# Antibody Fv design against a PqqD family protein

The binder, an antibody Fv, covered a patch on a PqqD family protein from Pseudomonadota: two largely nonpolar helical stretches, the acidic loop joining them, and parts of a nearby strand and loop. Binding was never measured; all structures and outcomes here were computed.

Target (possibly a single domain): MPLVLTDRLLLASRGLVLRTCDEGVLVFDEKNGKTSLLNHQAGLVLAALSAGDGVEEAALQRAFFMKNESDVSMFNTVISSLQDAGFVTN

Starting design: VH: QVQLQESGPGLVAPSQSLSITCTVSGFSRNRQSGNWVRQPPGKGLEWLGMIGSDGIEKYNSALKSRLSISKDNSKSQVFLKMNSLHTDDTARYYCARNRNGVIKYWGQGTTVTVSS VL: DIVLTQSPASLSASVGETVTITCRASGNVFIFLAWYQQKQGKSPQLLVYYADFPADGVPSRFSGSGSGTQYSLKINSLQPDDFGSYYCQHFFGTRTFGGGTKLEIK

Computed backbone of the complex, before any changes:
């Protein structure tokens, strides 16, 4: 079983503008002009990363997902989805 | 060890502008970022604004029209400029830097007095 | 901007007591809330962030809790070194400090 890397630094991509709404978090990507809607959890994870300084993976996981093992799997899914959308790098 | 040092004018006349420099050491110089926070004598902390590693600026909306924050990555410096000073702007001014999204590292602050 | 209202504004307590300081936000800050301690003449020091995540080196007697618009800092077994001012701060989007709580030891 692969170990979770706890010290990896995660960063939000440049040029993202976030706005909360009832359904989640709207993300406008200035680089391509696209607007996306994230659910609240993914949106809040992205908001935490958008300070421009990055967040250590372990701190982010603990802050949002540290309740149980199913939360760890959900964290990995959320991070992967944000990376696939081009909103998060390392 | 991360260290932040503020350098400012000390005394400034009303209606003039304030410029403060924060110099960062013990940290990579590639992409500087910083927050500015002030504290009037005997009063609480007031966040003024920040510039992120990506160059995006955010400001306290009540003060935004008078503030400008910038940086010079090559000199490991972050700058605060505040225009149209009032005596109420007398305060200790801190630069501060995030870790994991939250302000973690603070300078010792520099006192600015606005008086004729 | 979101306004943070701290209560109480000042508080006296004896060594060994447990105290709780509260922070209410005018809008949802979604656990993006931190607590700072500031001793007289010193820069603030981070105690807690993401509502309940302790900063490195902070004694376990300091604990944070809350979500949404209601947050608390609890200090168990108050020590003489704990007197000073305490500030909450949100960091969802922009940042705002609460008005502060001055903790005096009886």
């Amino acid at each position: 079983m692969p170990l979770v890397l706890t010290d990896r630094l995660l960063l939000a991509s440049r040029g993202l503008v976030l706005r909360t709404c009832d359904e989640g978090v709207l993300v406008f990507d200035e680089k391509n002009g696209k607007t996306s809607l994230l659910n609240h959890q993914a949106g809040l994870v992205l908001a935490a990363l958008s300070a421009g300084d990055g967040v250590e993976e372990a701190a982010l996981q603990r802050a949002f997902f540290m309740k149980n093992e199913s939360d760890v799997s959900m964290f990995n899914t959320v991070i992967s989805s944000l990376q696939d959308a081009g909103f998060v790098t390392n | 060890q991360v260290q932040l040092q503020e350098s400012g004018p000390g005394l400034v006349a009303p209606s003039q502008s304030l410029s403060i420099t924060c110099t960062v050491s013990g940290f990579s110089r590639n992409r500087q970022s910083g927050n500015w926070v002030r504290q009037p004598p005997g009063k609480g902390l007031e966040w003024l604004g920040m510039i992120g590693s990506d160059g995006i600026e955010k400001y306290n909306s009540a003060l935004k029209s008078r503030l400008s924050i910038s940086k010079d990555n090559s000199k490991s410096q972050v700058f605060l400029k505040m225009n149209s000073l009032h005596t109420d702007d007398t305060a200790r001014y801190y630069c501060a830097r995030n870790r994991n999204g939250v302000i973690k590292y603070w300078g010792q602050g520099t006192t600015v007095t606005v008086s004729s | 901007d979101i306004v943070l209202t701290q209560s109480p504004a000042s508080l006296s307590a004896s060594v060994g007591e447990t105290v709780t300081i509260t922070c209410r936000a005018s809008g949802n800050v979604f656990i993006f809330l931190a607590w700072y301690q500031q001793k007289q003449g010193k820069s603030p020091q981070l105690l807690v962030y993401y509502a309940d995540f302790p900063a490195d080196g902070v004694p376990s007697r300091f604990s944070g809790s809350g979500s949404g618009t209601q947050y608390s800092l609890k200090i168990n077994s108050l020590q003489p070194d704990d007197f000073g001012s305490y500030y909450c701060q949100h960091f969802f989007g922009t940042r705002t400090f609460g008005g502060g709580t001055k903790l005096e030891i009886k």

HC and LC denote the binder's heavy and light chains, numbered sequentially rather than by an antibody scheme. Each candidate was built on and compared with the current lead, initially the starting design.

## Candidate 1

HC G101->R replaced a CDR-H3 glycine that grazed target A51, G54 and V55, and LC Y50->K a CDR-L2 tyrosine resting on target A48 and A63. The candidate was a far poorer predicted binder and was dropped. It could not be placed reliably on the target; long, charged side chains probably suited these small, nonpolar neighbors badly.

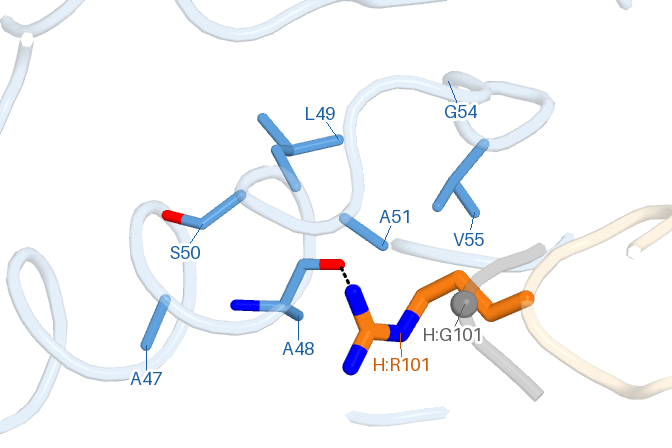
HC G101->R near target A51, G54 and V55, with the old side chain gray, the new one orange and target residues blue. Only one of the repeated predictions is pictured each time, with dashes for its possible hydrogen bonds; the text follows the consensus of the predictions, so the two can differ.

## Candidate 2

LC F30->Y (CDR-L1) and LC F92->Y (CDR-L3) added hydroxyls to rings lying against target T20 and L44, and T20 and A47, respectively. This gave a better predicted binder, which became the current lead. LC Y30 kept its contacts, while LC Y92 hydrogen-bonded to target T20 and also reached L44, although LC Y50 lost target A48. Tyrosine plausibly suited a spot where a threonine borders nonpolar surface.

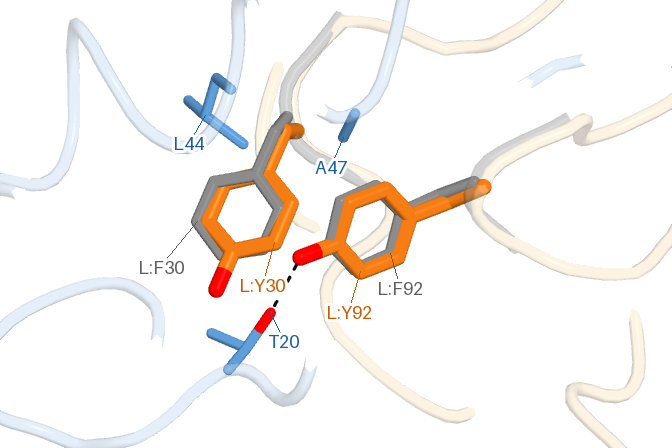
LC F30->Y and F92->Y with target T20, L44 and A47.

## Candidate 3

HC R31->L changed a CDR-H1 arginine that brushed target R14. HC N100->E changed a CDR-H3 asparagine that lay against target V55 and E56 and hydrogen-bonded to the E56 backbone. A much poorer predicted binder resulted, and the lead stood. No dependable pose emerged; repulsion between the new glutamate and target E56 may have contributed.

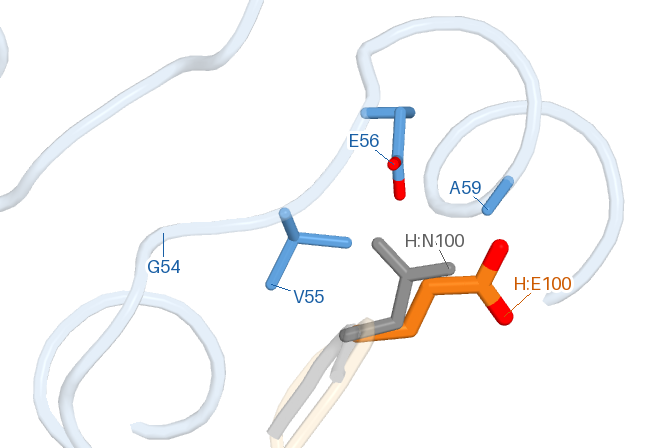
HC N100->E beside target V55, E56 and A59.

## Candidate 4

HC S53->D altered a CDR-H2 serine in light contact with target G52 and D53, and LC F32->M a CDR-L1 ring nestled against target L44, A48 and F64. The pair made a poorer predicted binder and was not kept. The new aspartate sat near the like charge of target D53, and the methionine touched only target A47 and A48. Repulsion and lost ring contacts probably outweighed small gains elsewhere.

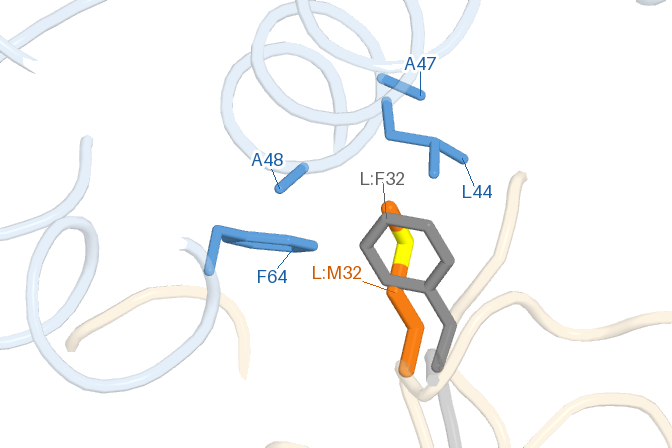
LC F32->M among target L44, A47, A48 and F64.

## Candidate 5

HC R29->K was made at a residue that skimmed target L9, and LC Y50->D at the ring on target A63. The candidate was discarded as a far poorer predicted binder. Its position on the target was uncertain. Putting a carboxylate on nonpolar surface seemed a likelier cause than exchanging one basic residue for another.

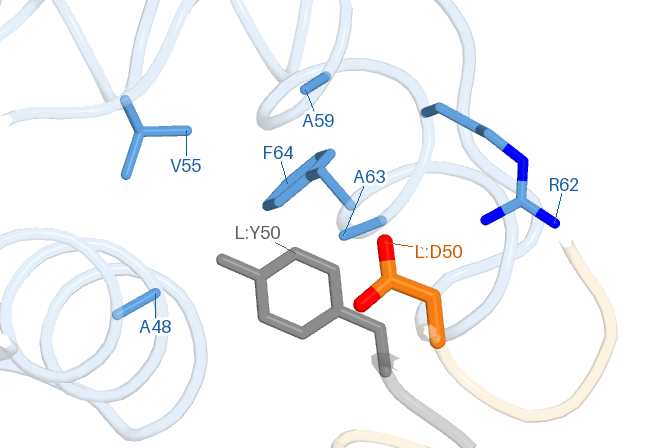
LC Y50->D near target A48, A63 and F64.

## Candidate 6

HC S33->R removed a CDR-H1 serine hydrogen-bonded to target D53, while HC S53->D changed the serine at the edge of target G52 and D53. Together they yielded a much poorer predicted binder, leaving the lead unchanged. No trustworthy complex was obtained. Arginine can pair with aspartate, but may have lacked room here, and the added acid may have repelled the loop.

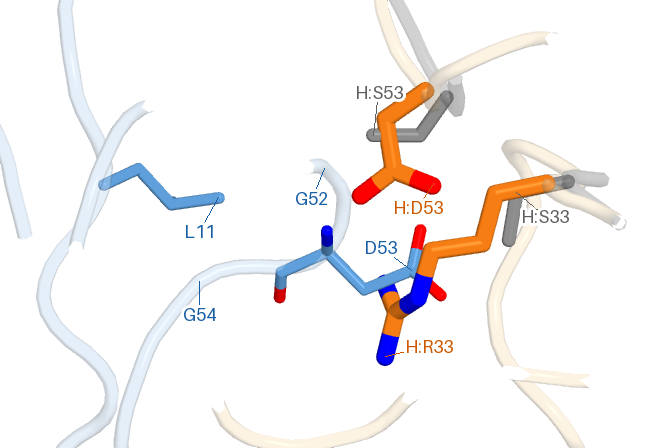
HC S33->R and S53->D near target G52 and D53, with the variant laid onto the earlier design's pose.

## Candidate 7

HC R31->W replaced the arginine just touching target R14, and LC Y50->L the tyrosine against target A63. This was a far poorer predicted binder and went no further. Without a reliable pose the cause stayed open, though nonpolar character alone may not have been enough at LC 50.

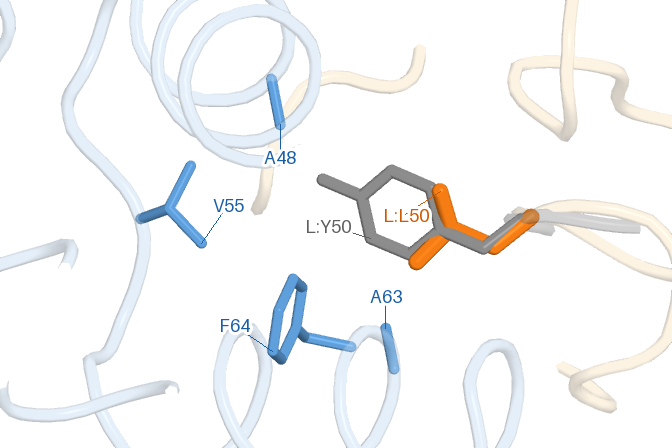
LC Y50->L with target A48, V55, A63 and F64.

## Candidate 8

LC I31->W enlarged a CDR-L1 side chain lying on target A63 and F64, and LC F32->S shrank its neighbor, which covered target L44, A48 and F64. The outcome, a much poorer predicted binder, was rejected. Its binding mode was unresolved. Tryptophan may have crowded the helix while serine left nonpolar surface uncovered.

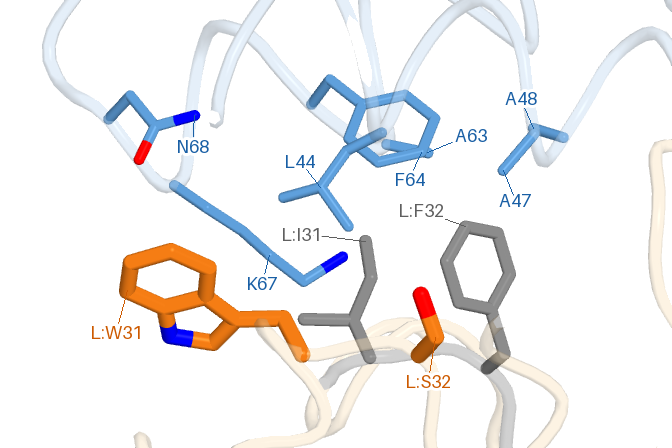
LC I31->W and F32->S near target L44, A48, A63 and F64.

## Candidate 9

HC S53->E changed the serine grazing target G52 and D53, LC Y30->T the ring on target T20 and L44, and LC Y50->N the ring on target A63. The three produced a far poorer predicted binder, so none was retained. No convincing pose was found. Losing two rings and adding an acid near target D53 could each have hurt.

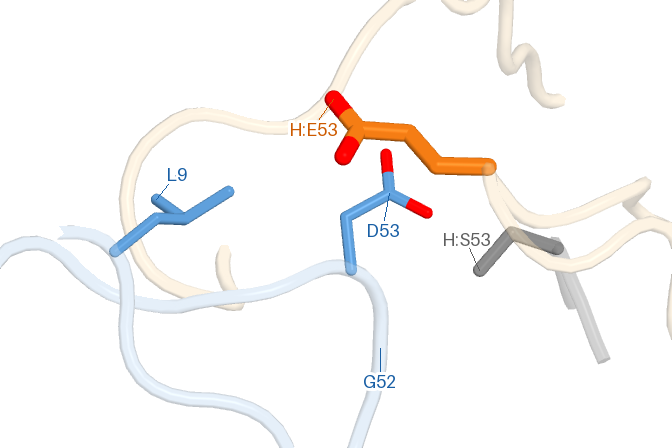
HC S53->E near target L9, G52 and D53.

## Candidate 10

HC D54->S replaced a CDR-H2 aspartate against target R14, and HC R99->Q a CDR-H3 arginine salt-bridged to target E56. The lead stayed, as this was a poorer predicted binder. The serine still touched target R14, but the glutamine made no lasting contact. A new backbone hydrogen bond from HC S53 to target G52 apparently did not compensate for removing two complementary charges.

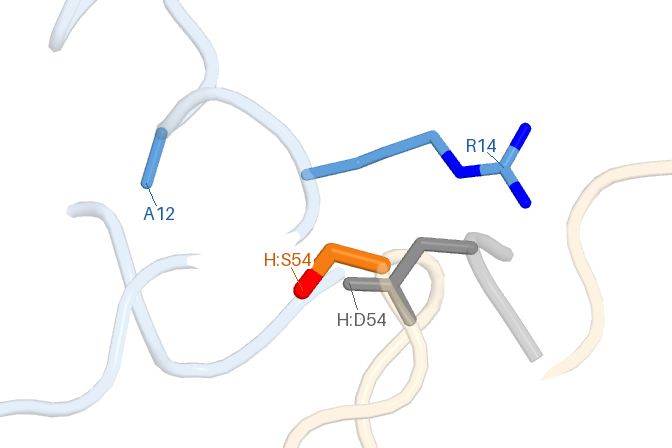
HC D54->S with target A12 and R14.

## Candidate 11

HC S33->Y, HC R99->N and LC D52->Q replaced residues that made, respectively, a hydrogen bond to target D53 and salt bridges to target E56 and K67. They gave a poorer predicted binder and were set aside. The tyrosine leaned on target D53, while the other two made no stable contact. The lost salt bridges probably cost more than was gained from new hydrogen bonds, HC R29 to the target D53 backbone and LC Y49 to target R62.

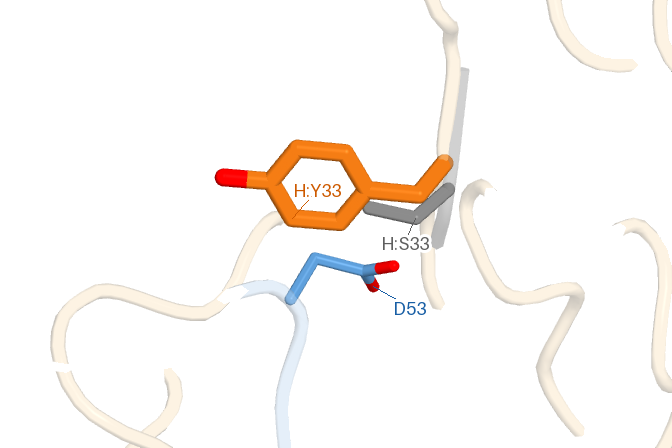
HC S33->Y beside target D53.

## Candidate 12

HC Q32->R changed a residue with no persistent target contact, and LC F53->L a CDR-L2 ring against target R62. As a better predicted binder, this took over as the current lead. HC R32 also stayed off the target. LC L53 touched target R62 and A63, and LC Y50 gained target A48 and F64, so the smaller leucine may have let the loop settle closer.

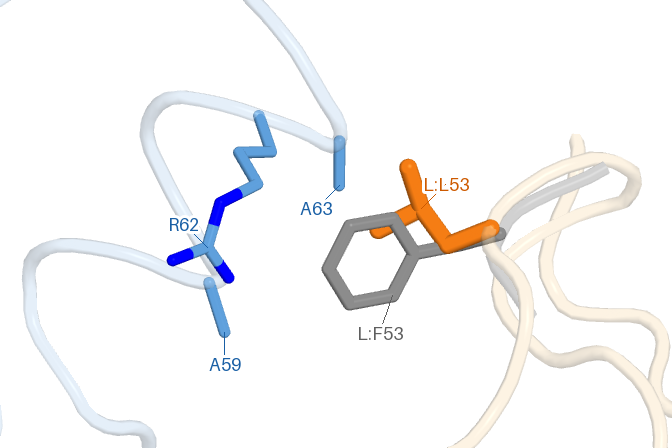
LC F53->L with target A59, R62 and A63.

## Candidate 13

HC S33->D replaced the serine hydrogen-bonded to target D53, and HC R97->Q an arginine that brushed the same residue. The result was a poorer predicted binder and was abandoned. The aspartate pressed against target D53, and the glutamine had no regular contact. Both made the binder more negative near an acidic residue, which likely explained the decline.

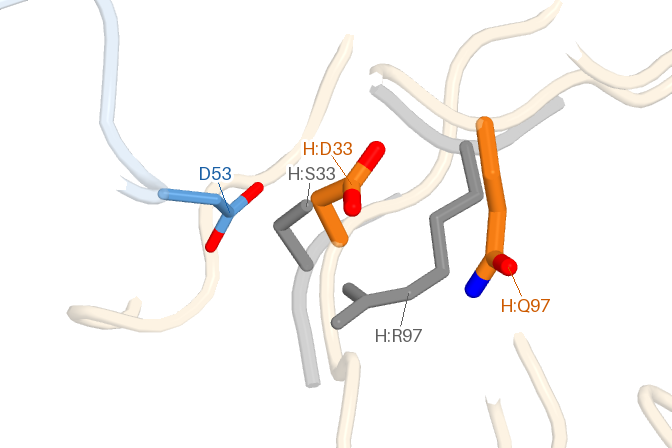
HC S33->D and R97->Q around target D53.

## Candidate 14

HC S33->L replaced the hydrogen-bond partner of target D53, HC N98->L an asparagine skimming target A51, G52 and D53, and LC D52->S a residue by then lacking steady contact. The candidate was a better predicted binder and became the current lead. HC L33 lay against target G52 and D53 and HC L98 against G52; LC S52 stayed clear, and LC Y30 lost target T20. Medium-sized nonpolar side chains may have fitted over the exposed glycine, though no substitution was tested alone.

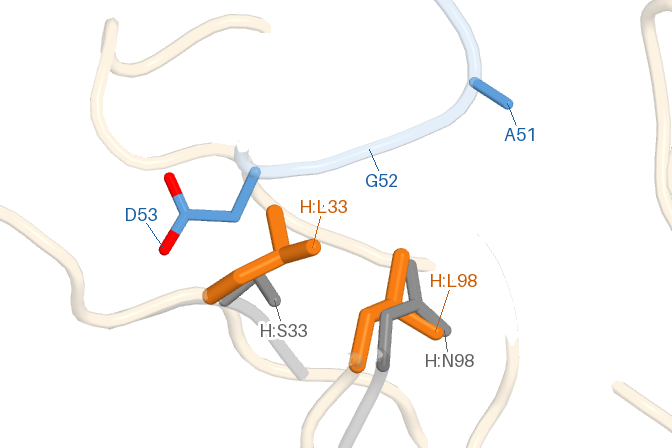
HC S33->L and N98->L with target A51, G52 and D53.

## Candidate 15

HC G34->V changed a glycine with no consistent target contact, and HC G101->S one that grazed target G54. A better predicted binder emerged and was adopted as the current lead. HC S101 hydrogen-bonded to the backbone of target A48 and G52 and touched A51, suggesting room for serine but perhaps not the arginine tried earlier. HC V34 made no contact but may have steadied its loop. The HC L33 backbone gained a hydrogen bond to target D53, and HC D54 a salt bridge to target R14.

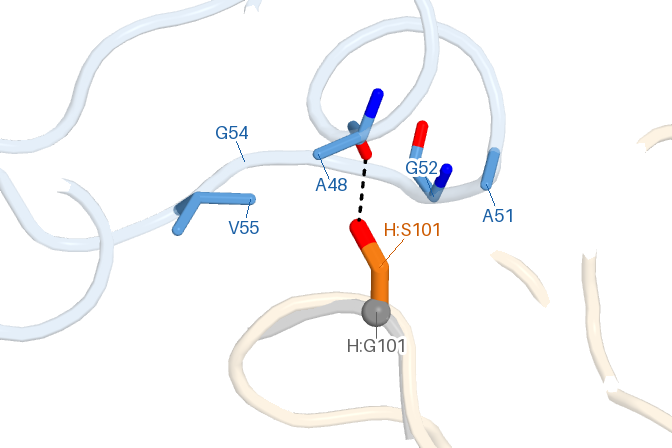
HC G101->S with target A48, A51 and G52.

## Candidate 16

HC R31->K replaced an arginine that, despite the like charge of target R14 nearby, now touched target L11 and hydrogen-bonded to the A12 backbone. LC I31->P replaced the isoleucine on target A63 and F64. This poorer predicted binder did not displace the lead. The lysine only brushed target D53 and the proline target L44, while LC Y30 lost target L44 and LC Y50 lost F64. Lysine may have missed arginine's hydrogen bonding, and proline may have distorted CDR-L1.

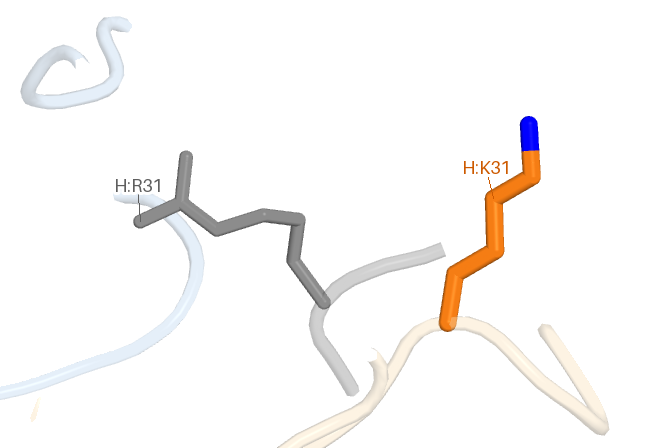
HC R31->K, with the old binder laid onto the new pose and no target residue close enough to be drawn.

## Candidate 17

LC Y50->I replaced the ring spanning target A48, A63 and F64, and LC F91->Y a ring just reaching target A51. The combination was a poorer predicted binder and was not carried forward. LC Y91 added no contact, and LC I50 retained only target A63. HC N100, LC I31 and LC F32 also lost contacts, suggesting that the broad ring had helped seat its neighbors.

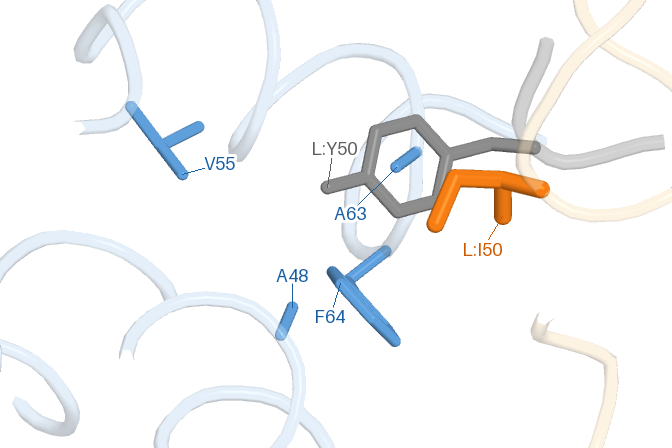
LC Y50->I near target A48, A63 and F64.

## Final design

Candidate 15 was the best overall, a far better predicted binder than the starting design, with a confidently modelled interface. It carried HC Q32->R, S33->L, G34->V, N98->L and G101->S, and LC F30->Y, D52->S, F53->L and F92->Y.

Final sequence: VH: QVQLQESGPGLVAPSQSLSITCTVSGFSRNRRLVNWVRQPPGKGLEWLGMIGSDGIEKYNSALKSRLSISKDNSKSQVFLKMNSLHTDDTARYYCARLRNSVIKYWGQGTTVTVSS VL: DIVLTQSPASLSASVGETVTITCRASGNVYIFLAWYQQKQGKSPQLLVYYASLPADGVPSRFSGSGSGTQYSLKINSLQPDDFGSYYCQHFYGTRTFGGGTKLEIK

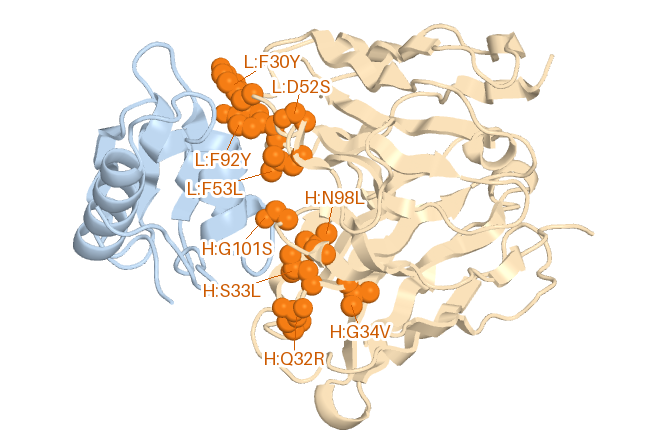
The whole final complex, with the target pale blue, the binder pale orange and side chains that differ from the start as orange spheres.

## What the predictions favored

Because substitutions came in groups, individual preferences remained inferences. On the helical surface around target L44, A48, A63 and F64, the predictions favored rings at LC 30, 32 and 50, with isoleucine at LC 31 and leucine at LC 53. Tyrosine at LC 92 supplied a hydrogen bond to target T20.

Along the target loop from G52 to E56, they favored leucines at HC 33 and 98, and backbone hydrogen bonding by a small serine at HC 101 and asparagine at HC 100. Complementary charges flanked these contacts, HC R99 with target E56 and HC D54 with target R14, while HC R31 reached the target A12 backbone.

Poorer predicted binders came from candidates that put acids near target D53 or E56, placed very large side chains at HC 33, HC 101 or LC 31, or replaced HC R31, HC R99, LC F32 or LC Y50.